# Antibody substitutions against histidine triad nucleotide-binding protein

The target is histidine triad nucleotide-binding protein: MQNKHLFTIILIFQFLVGFAQSKEYQAKKERKIKQGSVFTKIIKKELPATILYEDKDVIAFLPIRLQSKVHVLIVPKKEIPTINDINEKDAMLLGKLFLVAKKIAKEKGVAETGYRLSMNINEDAGQSVFHLHMHLLGGEKLGPMVQINK

The starting antibody Fv, numbered sequentially along its heavy (H:) and light (L:) chains: VH: EVQLVQSGAEVKKPGASVKVSCKASGYTITNFWTHWVRQAPGQGLEWIGGIWVEENKTKYRQKFQGRVTMTADTSTSTVYMELSSLRSEDTAVYYCARLSYVVTPYAEAIFFDVWGQGTLVTVSS VL: DVQVTQSPSSLSASVGDRVTITCRSSQSIDGNKDFWGLSWYLHKPGKAPQLLIYEVSNRASGVPDRFSGSGSGTDFTLTISSLQPEDFATYYCMQLLKKTTTFGQGTKVEIK

Computed backbone of the complex, before any changes:
Amino acid sequence: MQNKHLFTIILIFQFLVGFAQSKEYQAKKERKIKQGSVFTKIIKKELPATILYEDKDVIAFLPIRLQSKVHVLIVPKKEIPTINDINEKDAMLLGKLFLVAKKIAKEKGVAETGYRLSMNINEDAGQSVFHLHMHLLGGEKLGPMVQINK
Amino acid sequence: EVQLVQSGAEVKKPGASVKVSCKASGYTITNFWTHWVRQAPGQGLEWIGGIWVEENKTKYRQKFQGRVTMTADTSTSTVYMELSSLRSEDTAVYYCARLSYVVTPYAEAIFFDVWGQGTLVTVSS
Amino acid sequence: DVQVTQSPSSLSASVGDRVTITCRSSQSIDGNKDFWGLSWYLHKPGKAPQLLIYEVSNRASGVPDRFSGSGSGTDFTLTISSLQPEDFATYYCMQLLKKTTTFGQGTKVEIK
């Protein structure tokens, strides 16, 4: 039943399907980066948000729809599309995101009960906003870290 | 529950002004743009403008510039639209709407998610 | 000034029909920093407008999957795959820009 030709065809087909999806996503990503994000509009005071923290480098605010009882977006003001686009001079800024997360977790009462910090990078992770951001989730039992749906 | 409830129907004469109210419940009005849209009889939806009171920001469609003023009273959670120098073609149903956004996997969008029930303004001699 | 043109202005259809409504913007949305969104609304007499589709192709909460949206650049489409009795209404596309909002003129879907 299985032979070299059938196995080879299956591997090629899976590669081609994944590559095609990557092209479509990449085109959308490039358009979204040029267009600018909802987060950029919030930082520029063009779109309102419920702001929980703000300084010269970082802003944190509530999403409109919470994914858990505690849900906060922690966002560097610098427009960095993904973690793949950082460089070494961004190290202090990235460290600051975690310090802001620590402060917010304490203020929201989830420091001891537990919370999840999460970033989504590119297509397989479901990134739709190409402005680097960290989710802080808590206030209840969270589901598994990953559920794979095909 | 998020709701927008508008003031009742009004009848006005040409040259008068009308002030329509839009009371919000279930959210804080300073955290959203509130927009106004109207529909004249037999016509489509027409955007008038929007307000974000916390930042003292308004946007008005050019054709209404100079005749429309949008204000808010945060203590009553109410947004107002005043239209002056009324004409018969200003007869319409006036809606307020909240501008909202969403960020999900595969979606980032801005749209009107909640609308008031509408206020009929009739301008006749 | 950005203009948004819908086609057709009205149509007659029967329950079960596939309905297609088009919306054309005078400006491309591709890479446009002033573009904030394109969405579709349903409007029935005496009722408030209701969001159907946001960001071209995403269904709003509670909207049946017979409604779909597509498009890019200047051309966008709303499709109802199998028309139901409750779908007879006027449909509007809306283009949201940083400084202005523009509705199409509407498409009235009537029972045949």

A structure prediction model supplies every structure and judges every sequence change here, so contacts and outcomes alike are computed rather than measured.

## CDR-L1 and accompanying positions

What does L:W36D do to the starting design, which serves as the first template?

Result: The mutant is predicted to bind more weakly. In CDR-L1, L:W36 lies against target K41, E46 and L47. Aspartate keeps the contact with K41 and forms a salt bridge to it, but no longer reaches the other two, while L:K33 slips away from target Q35. The new charge pair apparently cannot replace the broad surface of the indole ring. The template keeps tryptophan.

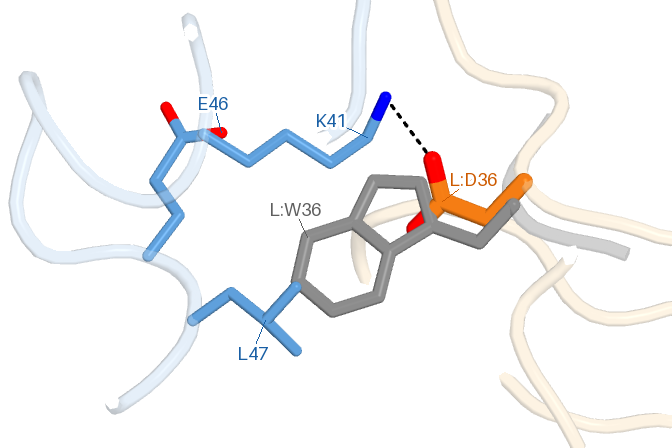
L:W36D is shown with the old side chain in gray, the new one in orange, and target K41, E46 and L47 in blue. Here and below, any dashes link polar atoms that lie close in one sampled model; the discussion ignores those that don't recur across predictions.

How does L:N32F, in the same loop, compare?

Result: Predicted affinity is about the same. Asparagine and phenylalanine both merely graze target Q35, so the ring seems to find little to cover. Elsewhere, the L:I29 backbone gains a hydrogen bond to target Q35, and H:I110 loses contact with target L47. The substitution is not carried forward.

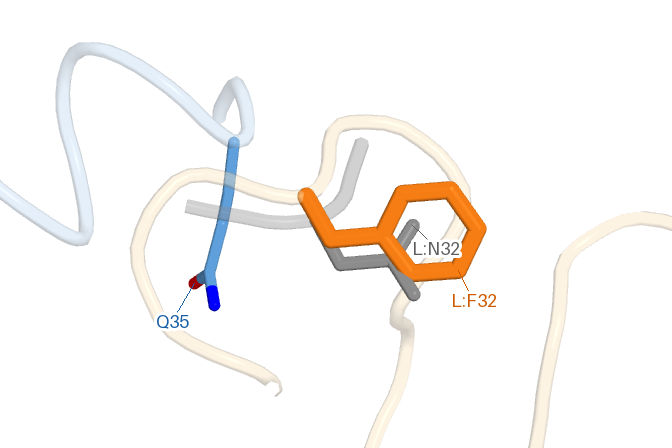
L:N32F is shown beside target Q35.

What happens with H:N31Q/L:W36Q?

Result: There is a large predicted loss. H:N31 in CDR-H1 hydrogen-bonds to target T50, whereas the longer glutamine only brushes target P48. L:Q36 retains target K41 but gives up E46 and L47. In addition, H:F32 shifts from target I64 to P48, H:W33 leaves P48, and the H:E108 backbone loses its hydrogen bond to target K32. Removing the tryptophan probably contributes, given the aspartate mutant, but the two substitutions' shares cannot be separated. Neither is kept.

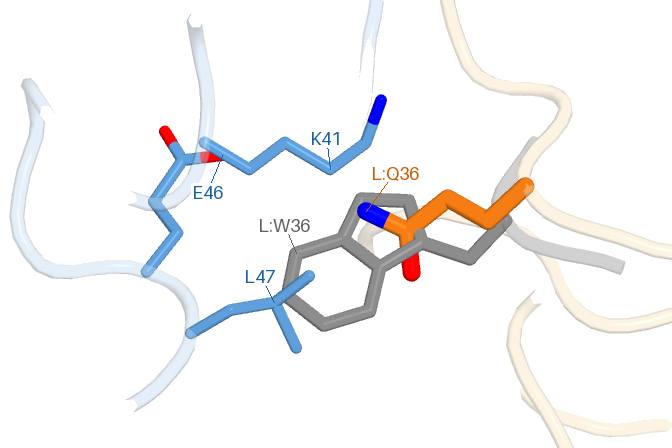
L:W36Q is shown with target K41, E46 and L47.

Does L:K33A/L:S61I alter the prediction?

Result: The mutant is predicted to bind about as tightly as the template. L:K33 rests against target Q35, while alanine only skims K34 and Q35. In CDR-L2, L:S61 has no consistent partner, and isoleucine just reaches target R65. These contacts appear peripheral, although opposing effects could cancel. The template is unchanged.

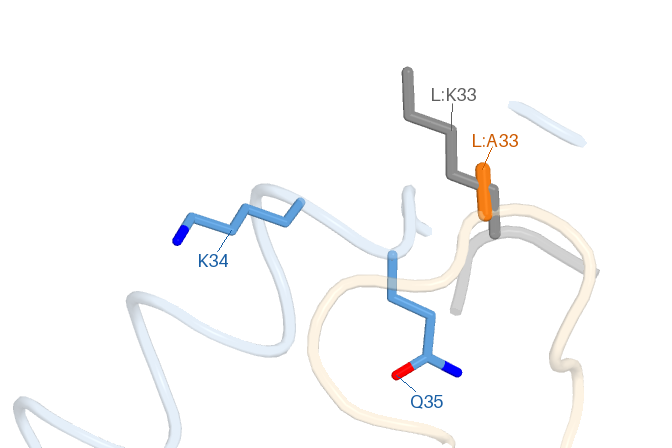
L:K33A is shown near target K34 and Q35.

## The heavy-chain loops

What is the effect of H:Y106I in CDR-H3?

Result: Predicted affinity holds roughly steady. Both residues hydrogen-bond to target K28 through their backbone, which may explain why the aromatic ring can be exchanged for a branched aliphatic group. The contact between L:K33 and target Q35 disappears without evident cost. Tyrosine stays in the template.

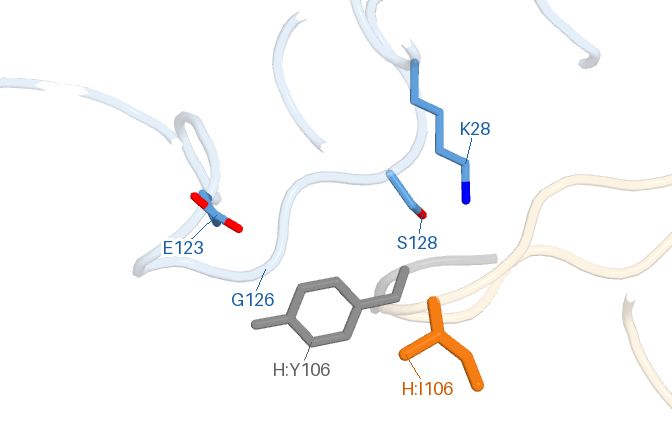
H:Y106I is shown with target K28, E123, G126 and S128.

How does H:I110T, farther along that loop, fare?

Result: It is predicted to bind much more weakly. H:I110 nestles against target V38, K41 and L47, whose side chains offer hydrocarbon surface, including the stem of the lysine. Threonine makes only glancing contact with V38 and L47, and the H:E108 backbone loses its hydrogen bond to target K32. A smaller, more polar residue probably leaves this greasy patch poorly covered. Isoleucine is retained.

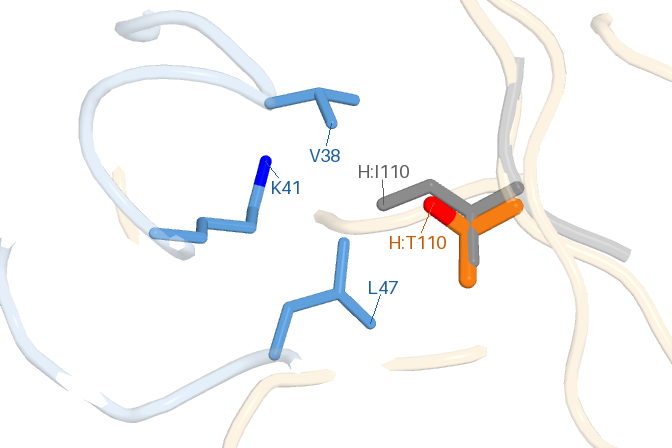
H:I110T is shown with target V38, K41 and L47.

What follows from the charge reversal H:E55R in CDR-H2?

Result: There is no clear predicted gain or loss. Glutamate hardly reaches target K45. Arginine lies against it, but also brings two positive charges together, so added contact and repulsion may offset each other. L:K33 again loses its contact with target Q35. The template stays as it is.

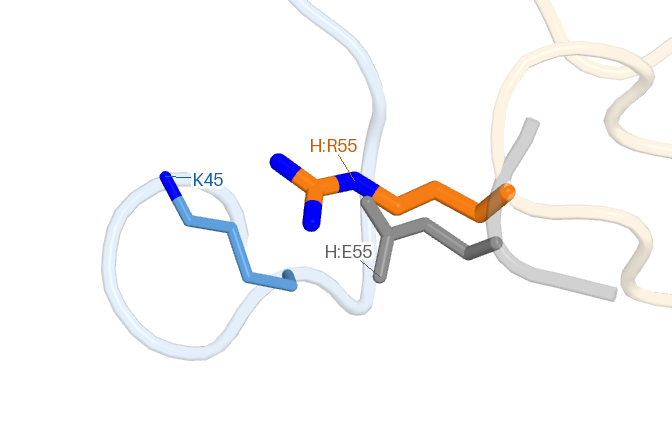
H:E55R is shown beside target K45.

What does exchanging one aromatic residue for another with H:W33F do?

Result: Predicted binding is essentially unchanged. In CDR-H1, H:W33 hydrogen-bonds to the backbone of target E46 and contacts L47 and P48. Phenylalanine lacks the indole NH and keeps only P48. H:N31 gains contact with target A49, while the backbones of H:Y106 and H:E108 lose their hydrogen bonds to target K28 and K32, respectively. The contacts do not explain why these losses cost so little. The substitution is not adopted.

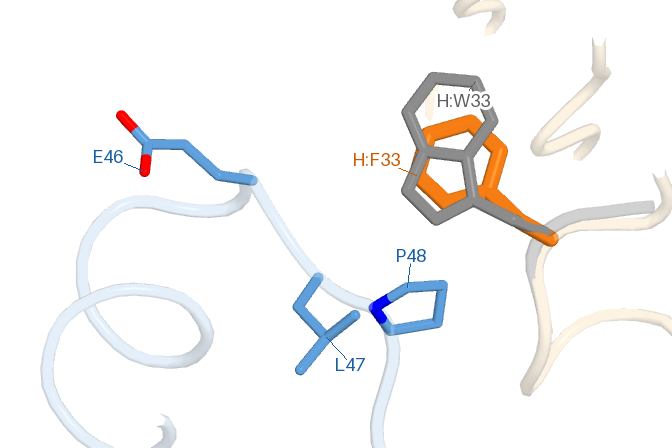
H:W33F is shown with target E46, L47 and P48.

## Contacts across both chains

How does H:S100F/L:W36L compare with the template?

Result: Predicted affinity is far lower. In the template, H:S100 of CDR-H3 lightly touches target I64, and L:W36 spans target K41, E46 and L47. The mutant cannot be placed reliably on the target, so its contacts cannot be interpreted. Crowding by phenylalanine and loss of the indole surface are both plausible causes, but neither is isolated. Both substitutions are set aside.

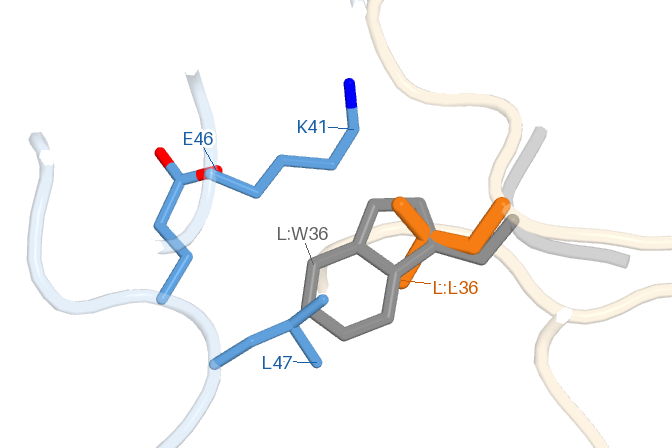
L:W36L is shown with target K41, E46 and L47.

What does L:K33R, which preserves the positive charge, do?

Result: The mutant is predicted to bind more tightly. Lysine simply rests against target Q35. Arginine keeps that contact, hydrogen-bonds to the backbones of target I33 and K34, and forms a salt bridge with target E79. Its guanidinium group can donate hydrogen bonds in several directions, which seems to outweigh the nearby positive charge of target K44. The earlier tolerance of alanine, within a double mutant, fits the idea that lysine makes little use of this site. L:K33R enters the template.

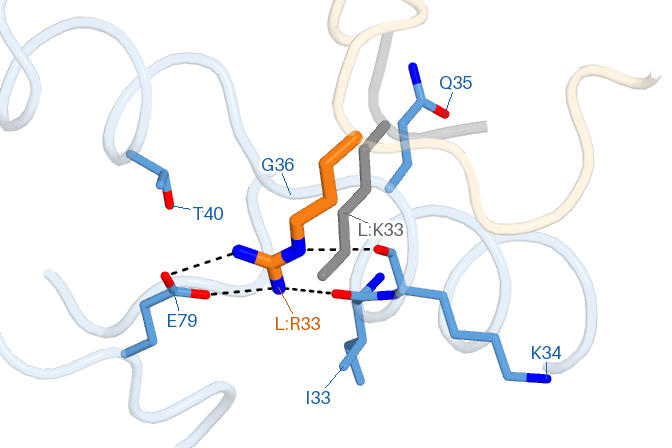
L:K33R is shown with target I33, K34, Q35, G36, T40 and E79.

What happens when H:E55R/H:A109G is added to this template?

Result: The pair gives a predicted gain. Neither original residue has a persistent target contact here. H:R55 lies against target K45 despite their like charges, and H:G109 in CDR-H3 grazes target V38. The H:A107 backbone gains a hydrogen bond to target S128, and L:F35 meets target Q35. Meanwhile, H:E108 loses its backbone hydrogen bond to target K32 and its packing against V38.

Glycine may let the loop settle differently, an idea consistent with the neutral outcome of H:E55R alone. That comparison uses a different template, however, and H:A109G is untested by itself, so the credit belongs to the pair. Both are carried forward.

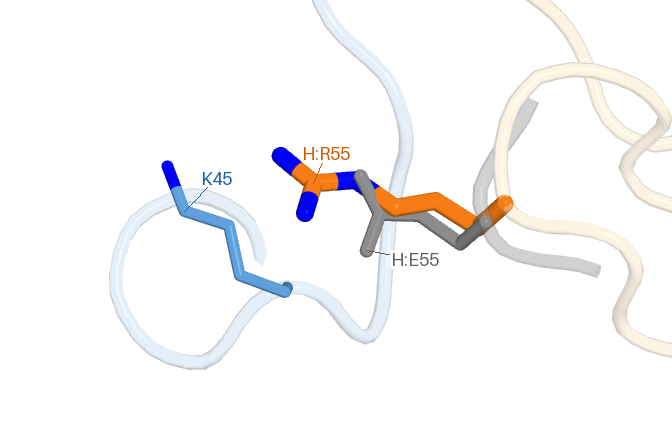
H:E55R is shown next to target K45.

## The middle of CDR-H3

What is the effect of introducing a negative charge with H:T104E?

Result: Predicted affinity is higher. Threonine contributes a hydrogen bond from its backbone to target S128. Glutamate hydrogen-bonds to target N120, H133 and H135 and to the backbones of S128 and V129, while lying against Q127 and S128. Its length and carboxylate appear well matched to a pocket lined with hydrogen-bond donors.

Nearby, H:V102 and H:Y106 gain contact with target R65, and H:P105 with target Q67. The H:A107 backbone bond to target S128 and the H:I110 contact with target L47 are lost. This mutant becomes the template.

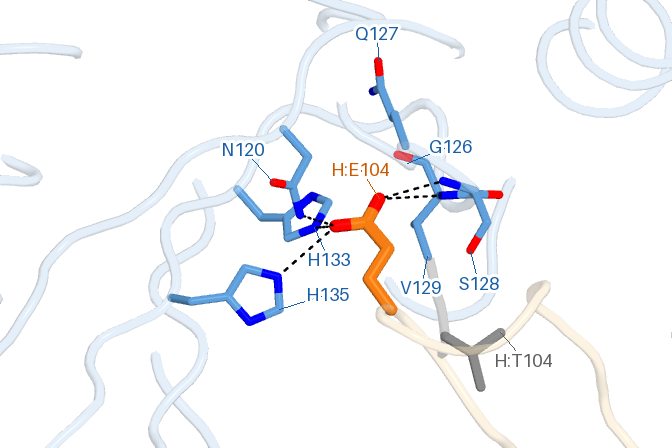
H:T104E is shown among target N120, G126, Q127, S128, V129, H133 and H135.

Does removing a hydroxyl group with H:Y106F matter?

Result: Mutant and template are predicted to bind about equally well. Either ring lies against target R65, and either backbone hydrogen-bonds to target S128. The hydroxyl therefore seems dispensable, in keeping with the tolerance of isoleucine on the starting template. Tyrosine remains.

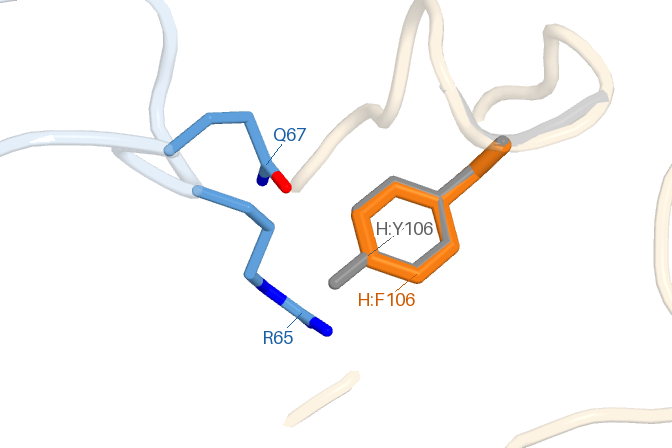
H:Y106F is shown with target R65 and Q67.

How does the charge reversal H:E108R fare?

Result: It brings a predicted loss. H:E108 forms a salt bridge with target K32, hydrogen-bonds to the V38 backbone and fits against S37, V38 and V129, while its own backbone bonds to target K32 and S128. Arginine contacts target K32, S128 and V129 and bonds to the S128 backbone, but it sets a positive charge beside K32 and abandons V38.

Its neighbors adjust too. H:E104 trades its contacts with target N120 and Q127 for a salt bridge to R65 and a backbone hydrogen bond to S128. H:V103 gains target V38, and H:V102 loses target R65. Turning attraction into repulsion probably contributes to the outcome, as may this rearrangement. The template keeps glutamate.

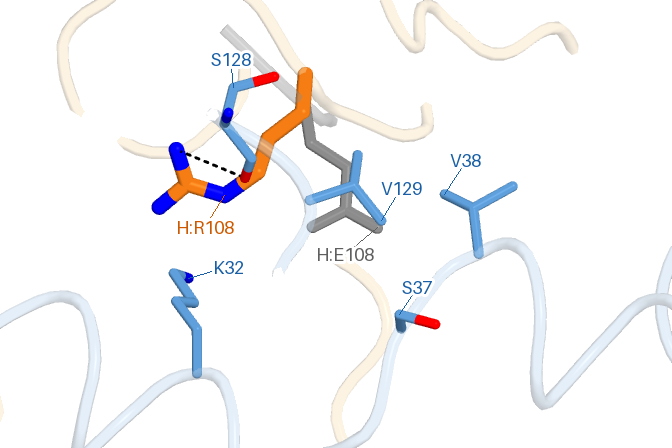
H:E108R is shown with target K32, S37, V38, S128 and V129.

## The whole interface

The best design of the series carries H:E55R/H:T104E/H:A109G/L:K33R. It is predicted to bind much more tightly than the starting design, and its interface is modelled with confidence.

Its sequence is: VH: EVQLVQSGAEVKKPGASVKVSCKASGYTITNFWTHWVRQAPGQGLEWIGGIWVERNKTKYRQKFQGRVTMTADTSTSTVYMELSSLRSEDTAVYYCARLSYVVEPYAEGIFFDVWGQGTLVTVSS VL: DVQVTQSPSSLSASVGDRVTITCRSSQSIDGNRDFWGLSWYLHKPGKAPQLLIYEVSNRASGVPDRFSGSGSGTDFTLTISSLQPEDFATYYCMQLLKKTTTFGQGTKVEIK

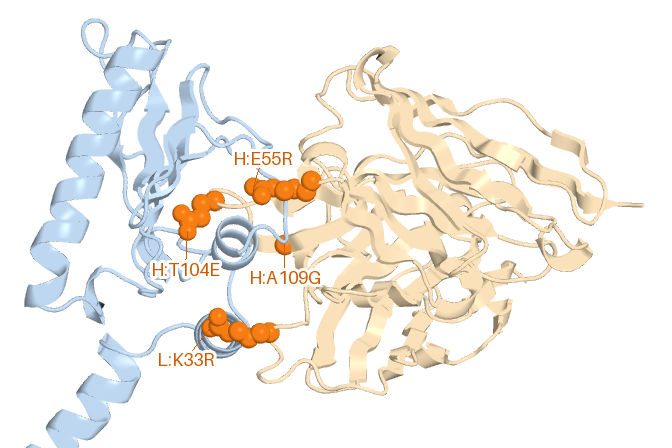
The whole final complex is shown with the target in pale blue, the binder in pale orange, and side chains that differ from the start as orange spheres.

What does this target want from a binder?

The predictions favor a CDR-H3 that combines acidic and hydrophobic side chains: H:E104 for the pocket at target N120, H133 and H135, H:E108 beside target K32, and H:I110 against target V38 and K41. In CDR-L1, they favor the broad ring of L:W36 over target K41, E46 and L47, and L:R33 to reach the target's backbone and E79. H:R55 and H:G109 are favored as a pair. H:W52 and H:Y101 add aromatic contacts in the model, though no mutant tests their importance.

Predicted affinity changes little with the substitutions tried at L:32, H:33 and H:106. The predictions argue against a small polar residue at H:110, a positive charge at H:108, and giving up tryptophan at L:36, even in exchange for a salt bridge.